User: The target is an Imm26 family immunity protein from Alteromonas, possibly just one domain of it: IGFTGTNNPINTLTAFAGTHTCGAASPLCPTCLRPLLKSYVARGIMPKRKHWTPGNYIEIPLSGNRFCYGVVTITERLAIMDYCNTEKLSPEQVAELPILFELVVMNYAIGKNGWPLAGQVEYLDKFKNFPLNFKQDKINGKYYILDHTWANSTLATEEECVGLERASAWDPCHIIDRLNEHYRSH

The starting design is a 67-residue minibinder: MIKKVEPLDSPDGKEIDSILVEIEADEDVDVDDVVELYTEEFKKLFPNFEVHVFFNGEINGVRIKKR

Where do they meet?

Expert: The binder's helix and nearby loops cover a hydrophobic stretch of the target that includes Pro9, Ile10, Leu13, Leu28 and Leu37. Its strands lie against target Met106, Tyr108 and Trp150, and form salt bridges with target Lys138 and Asp171. All structures and outcomes here are model predictions, untested by experiment.

User: Binder Glu27, in a loop, only grazes target Met46. How does Glu27Asp fare against the starting design?

Expert: About equally, by prediction. Asp27 has no steady target contact, so shortening this peripheral side chain probably costs little. The start remains the working design.

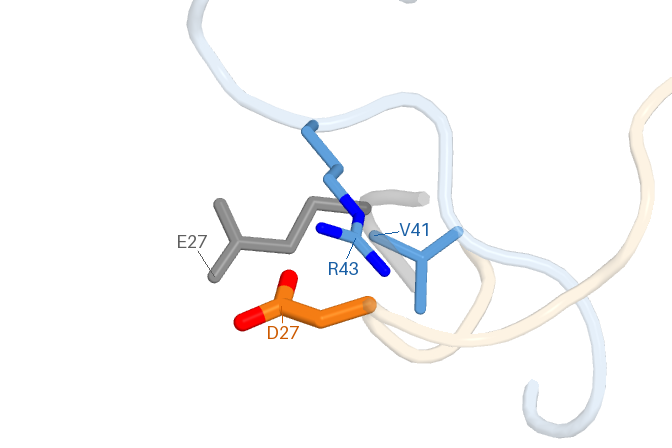
Glu27Asp near target Val41 and Arg43, with the old binder laid onto the new pose, the old side chain gray, the new one orange and target residues blue. Each close-up shows one of several predicted models, with close polar atoms joined by dashes; the text goes by what most predictions agree on, which may be fewer bonds.

User: Binder Phe46, also in a loop, rests on target Pro9 and Leu13. Does Phe46His push affinity up or down?

Expert: Down, in the model. His46 makes no lasting contact with the target, and the pose shifts. The smaller, more polar ring is probably a poor partner for those nonpolar side chains. Phe46 stays.

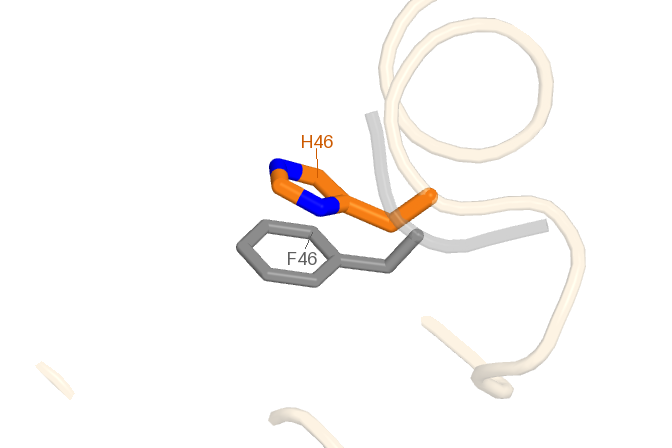
Phe46His, with the old binder laid onto the new pose and no target residue close enough to draw.

User: Phe42, on the binder's helix, contacts target Leu13 and Leu28. Might Phe42Leu be expected to bind more poorly?

Expert: No, it is predicted to bind better, and becomes the working design. Leu42 keeps target Leu13 as the pose shifts. Binder Val5 reaches target Ala17, and binder Asp9 gains a salt bridge with target Arg166. A smaller side chain that is still hydrophobic may let the binder settle more favorably.

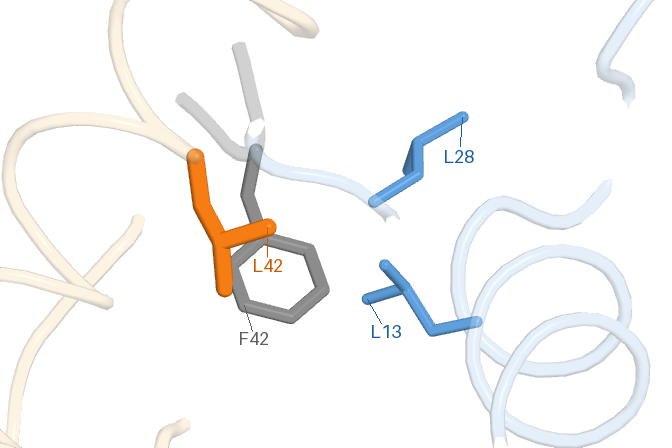
Phe42Leu with target Leu13 and Leu28.

User: The binder's helical Leu37 lies against target Leu33, Leu36 and Leu37. Does Leu37Ala favor or disfavor binding?

Expert: Neither, according to the prediction. Ala37 touches target Leu37 and Tyr40, which suggests that a small nonpolar group is enough here. The working design keeps its leucine.

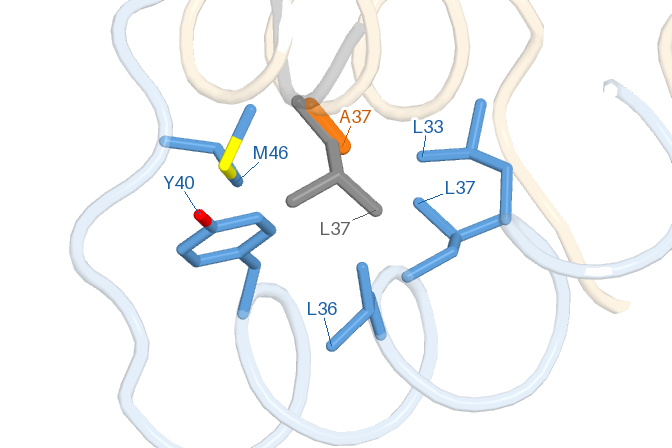
Leu37Ala with target Leu33, Leu36, Leu37 and Tyr40.

User: Val53, in the binder's third strand, just brushes target Met106 and Asn107. Which way does affinity move with Val53Pro?

Expert: Upward, as modelled, so the swap is carried forward. Pro53 is just as marginal a contact, so its own packing doesn't explain the gain. Elsewhere, binder Ile2 now meets target Phe16 and Ala17 and forms a backbone hydrogen bond with target Gly18, while a few other first-strand contacts lapse. Proline restricts the backbone and may alter how the sheet sits.

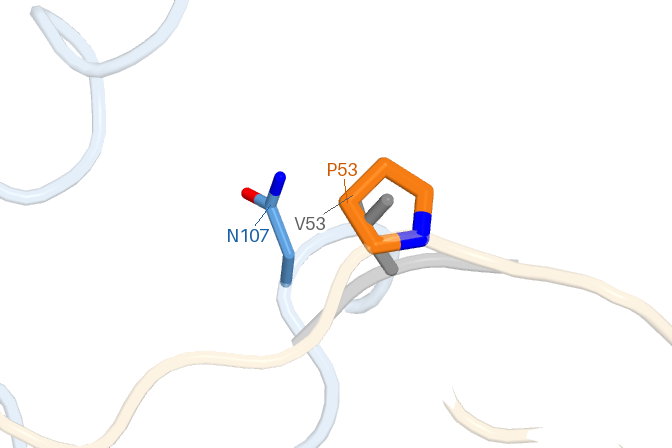
Val53Pro beside target Asn107.

User: Next door, binder Phe54 nestles among target Val104, Met106, Trp150 and Ala169. Does Phe54Tyr make the binder stick better?

Expert: No, predicted binding is worse, and the swap is dropped. Tyr54 holds on to target Val104 and Ala169 but loses Met106 and Trp150. The added hydroxyl probably fits badly in these nonpolar surroundings.

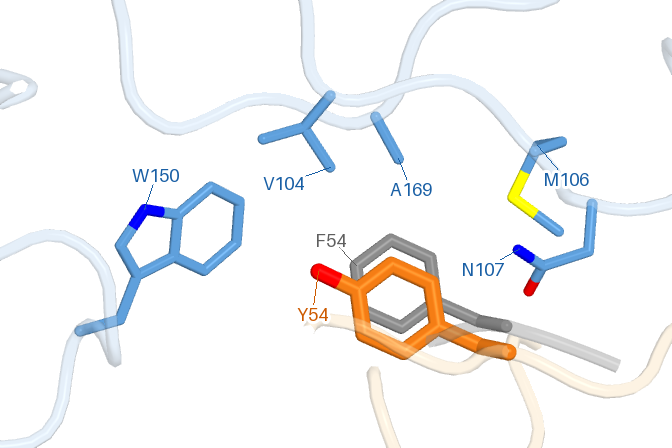
Phe54Tyr with target Val104, Met106, Trp150 and Ala169.

User: Ile16, in a binder loop, leans on target Lys138. How does Ile16Gln compare with the working design?

Expert: It is predicted to do about as well. Gln16 leans on the same lysine, so that contact apparently doesn't need a purely hydrophobic partner. Ile16 is retained.

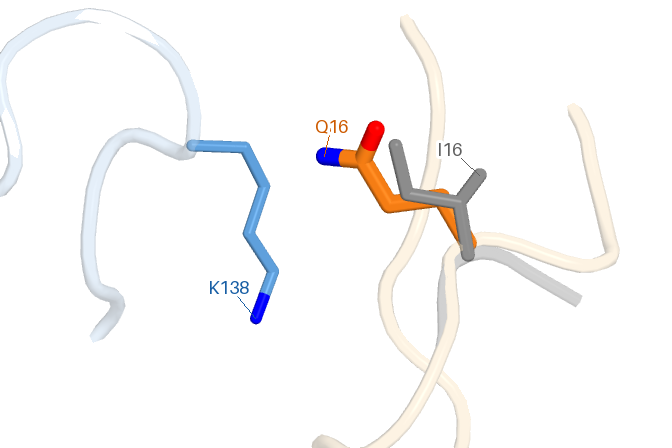
Ile16Gln beside target Lys138.

User: In the binder's strands, Met1 touches target Pro30, and Phe49 sits against target Phe3 and Pro9. Does Met1Phe + Phe49Leu raise or lower affinity?

Expert: It lowers computed affinity, and neither swap is kept. Phe1 adds target Arg34 to the Pro30 contact, but Leu49 loses target Phe3 and scarcely reaches Pro9. Losing that aromatic packing is a plausible cause, though the pairing prevents blaming either swap alone.

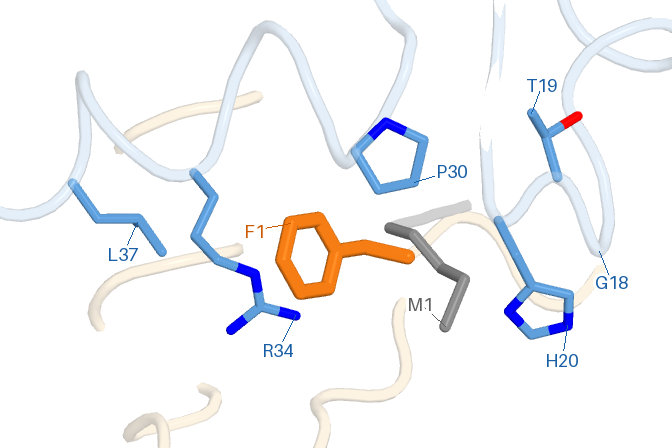
Met1Phe with target Pro30 and Arg34.

User: Glu40, on the binder's helix, rests against target Tyr40. Should Glu40Arg be expected to weaken binding?

Expert: No, predicted binding is similar. Arg40 still lies on the tyrosine, though it brings a like charge near target Arg43. The contact may rely on the side chain's carbon stem more than its charge. Glu40 remains.

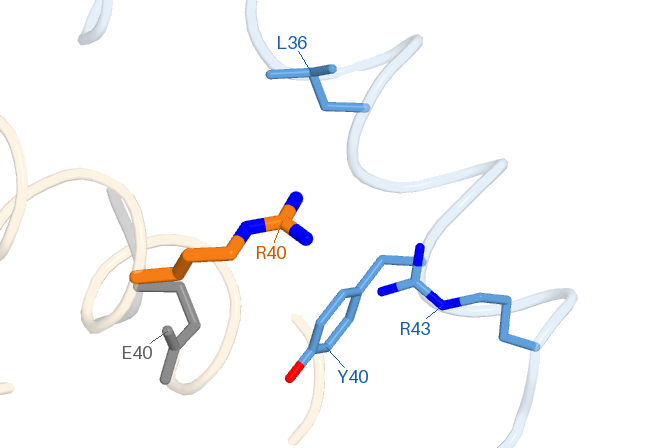
Glu40Arg with target Leu36, Tyr40 and Arg43.

User: Binder loop residue Glu58 contacts target Thr149. Does Glu58Trp help or hinder binding?

Expert: It does neither in the model, and isn't adopted. Trp58 spreads over target Thr75, Phe130, His148 and Thr149, while binder Asn56 loses its hydrogen bond to the target His148 backbone. The broader contact brings no predicted gain, perhaps because it lies at the rim of the site.

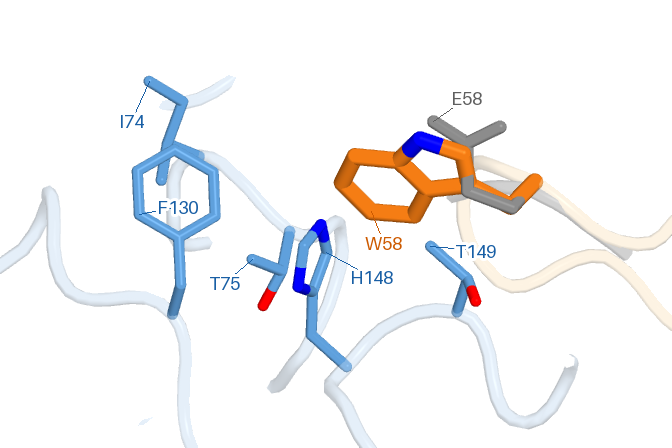
Glu58Trp with target Thr75, Phe130, His148 and Thr149.

User: The binder's helical Glu36 also touches target Tyr40. Where does affinity go with Glu36Val?

Expert: It stays put, by prediction. Val36 meets target Ile45, Met46 and Pro47 instead, apparently trading one dispensable contact for another. The working design is unchanged.

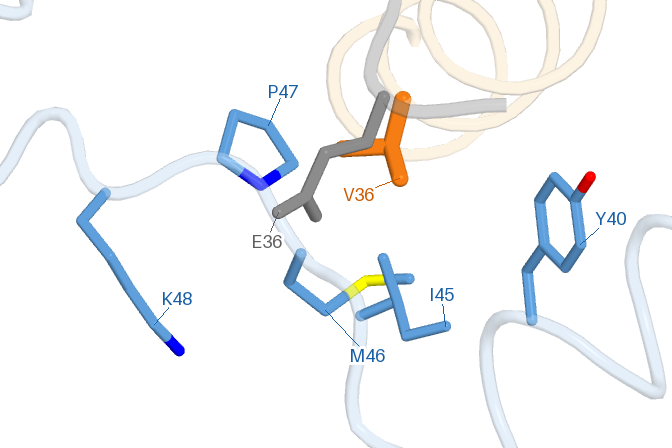
Glu36Val with target Tyr40, Ile45, Met46 and Pro47.

User: Asp17, in the binder's second strand, skims target Phe3, while binder Phe46 now covers target Pro9, Thr12 and Leu13. Does Asp17Val + Phe46Tyr improve binding?

Expert: No, the pair is predicted to worsen it and is set aside. Val17 remains marginal, and Tyr46 keeps target Pro9 and Leu13 but loses Thr12. Binder Ser10 also loses a backbone hydrogen bond with target Ser168. Together with the histidine result, this suggests position 46 dislikes polar rings, although Val17 could share the blame.

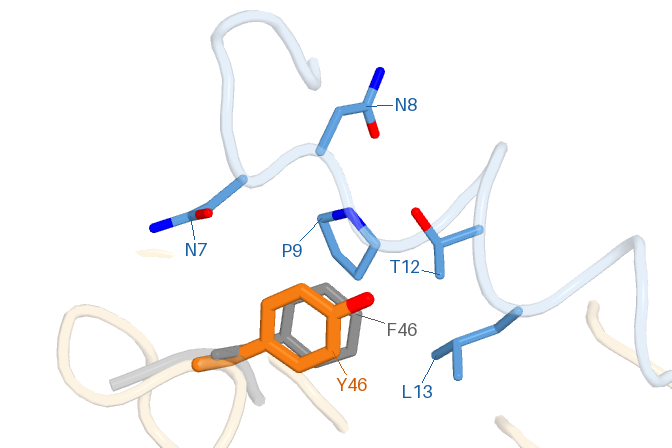
Phe46Tyr with target Pro9, Thr12 and Leu13.

User: Back at binder Glu36, against target Tyr40, how does Glu36Lys fare?

Expert: About level with the working design in the prediction, so it isn't taken up. Lys36 touches target Met46 instead. With valine and a reversed charge both tolerated, this position seems undemanding.

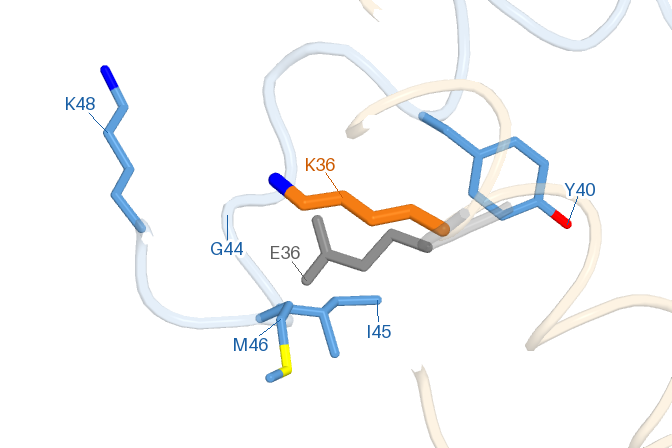
Glu36Lys with target Tyr40, Met46 and Lys48.

User: Lys3, in the binder's first strand, grazes target Ala17 and Gly18, and its helical Asp32 forms a salt bridge with target Arg49. Does Lys3Glu + Asp32Glu move affinity up or down?

Expert: Neither way, the model suggests. Glu3 stays at the fringe, while Glu32 keeps the salt bridge and also lies along the arginine. Either acid seems able to reach it. Neither swap is carried forward.

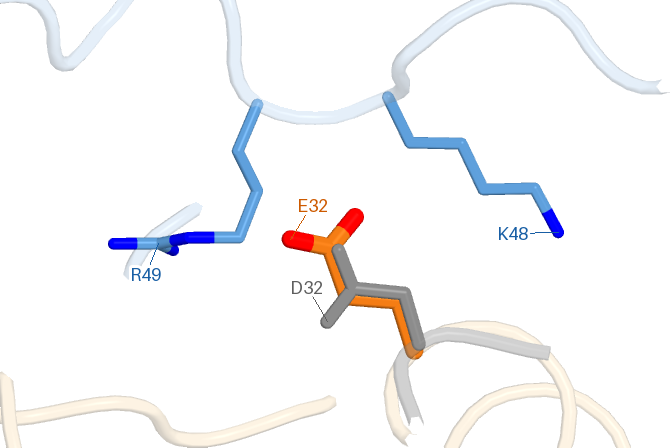
Asp32Glu with target Lys48 and Arg49.

User: Binder Phe54 contacts target Val104, Met106, Trp150 and Ala169. On the same strand, Asn56 touches target Val104 and hydrogen-bonds to the target His148 backbone. Might Phe54Leu + Asn56Ala bind more poorly?

Expert: No, it is expected to bind better, and becomes the working design. Leu54 keeps only target Met106, and Ala56 only target Val104. New hydrogen bonds link binder Lys4 to the target Trp150 backbone and the binder Gly57 backbone to target Arg49, and binder Glu6 pairs with target Lys135. Smaller nonpolar side chains may let the strand seat better, and leucine, unlike tyrosine, preserves the Met106 contact. Neither swap can be credited alone.

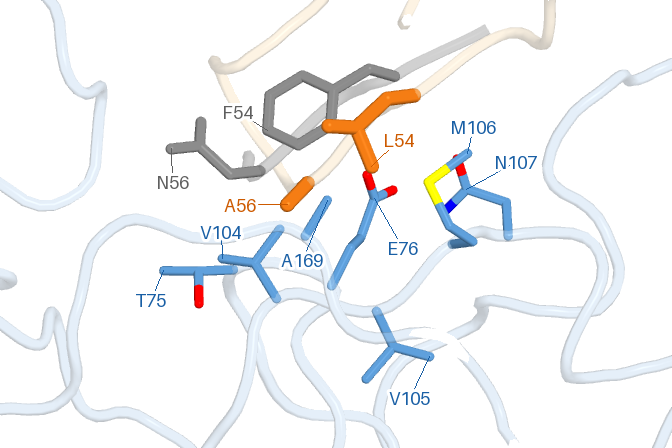
Phe54Leu + Asn56Ala with target Val104, Met106, Asn107 and Ala169.

User: Binder Glu36 now touches target Tyr40 and Lys48. Binder Phe55 lies against target Arg49, Trp52 and Asn107, with a backbone hydrogen bond to Asn107. Does Glu36Gly + Phe55Tyr favor or disfavor binding?

Expert: It does neither, as computed, and both are left out. Gly36 hardly reaches target Tyr40. Tyr55 exchanges target Trp52 for Lys48 and keeps the rest, including the hydrogen bond. These more polar surroundings may accommodate a hydroxyl better than those of position 54.

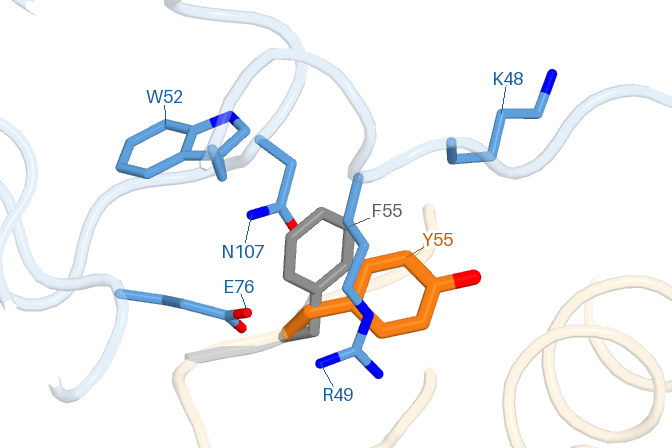
Phe55Tyr with target Lys48, Arg49, Trp52 and Asn107.

User: Asp26, in a binder loop, forms a salt bridge with target Arg34. Which way does Asp26Thr move affinity?

Expert: Predicted affinity holds steady, so Asp26 stays. Thr26 has no stable target contact, and binder Val29 picks up target Leu37. The salt bridge may be worth little, as is common where water competes for the charges.

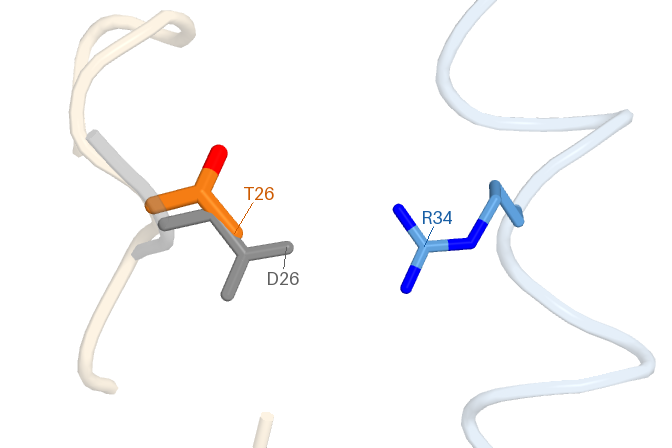
Asp26Thr near target Arg34.

User: Which design comes out best overall?

Expert: The one carrying Phe42Leu + Val53Pro + Phe54Leu + Asn56Ala. It is predicted to bind far better than the start, with a confidently modelled interface. Its sequence is: MIKKVEPLDSPDGKEIDSILVEIEADEDVDVDDVVELYTEELKKLFPNFEVHPLFAGEINGVRIKKR

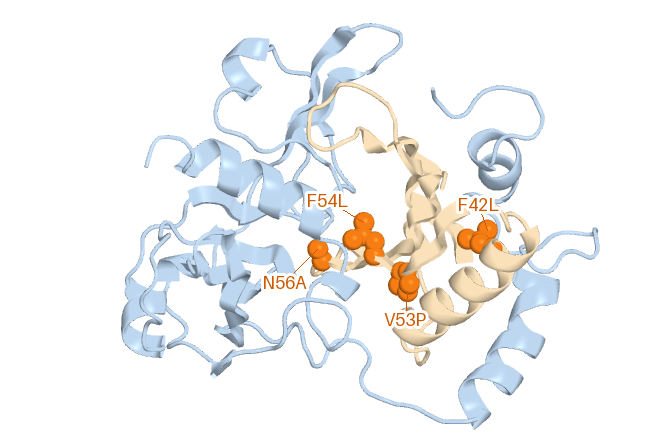
The final complex, with the target pale blue, the binder pale orange and the side chains that differ from the start as orange spheres.

User: What does this target want from a binder?

Expert: The predictions favor well-fitted nonpolar side chains over sheer bulk. On the target surface formed by Phe3, Pro9, Leu13 and Leu28, they favor leucine at binder position 42 and phenylalanine at 46 and probably 49. Along the third strand, they favor proline at 53 and the combination of Leu54 and Ala56 against target Met106 and Val104, with an aromatic residue at 55.

The modelled interface also includes backbone hydrogen bonds from binder Ile2 to target Gly18 and binder Phe55 to target Asn107. Salt bridges join binder Glu6, Asp9, Asp32 and Arg63 to target Lys135, Lys138, Arg49 and Asp171, respectively, though their individual worth is unknown.

Binder positions 16, 26, 27, 36, 37, 40 and 58 tolerate the swaps tried, with no predicted gain. The predictions argue against histidine at 46 and tyrosine at 54 and, less certainly because they came paired with other swaps, tyrosine at 46 and leucine at 49.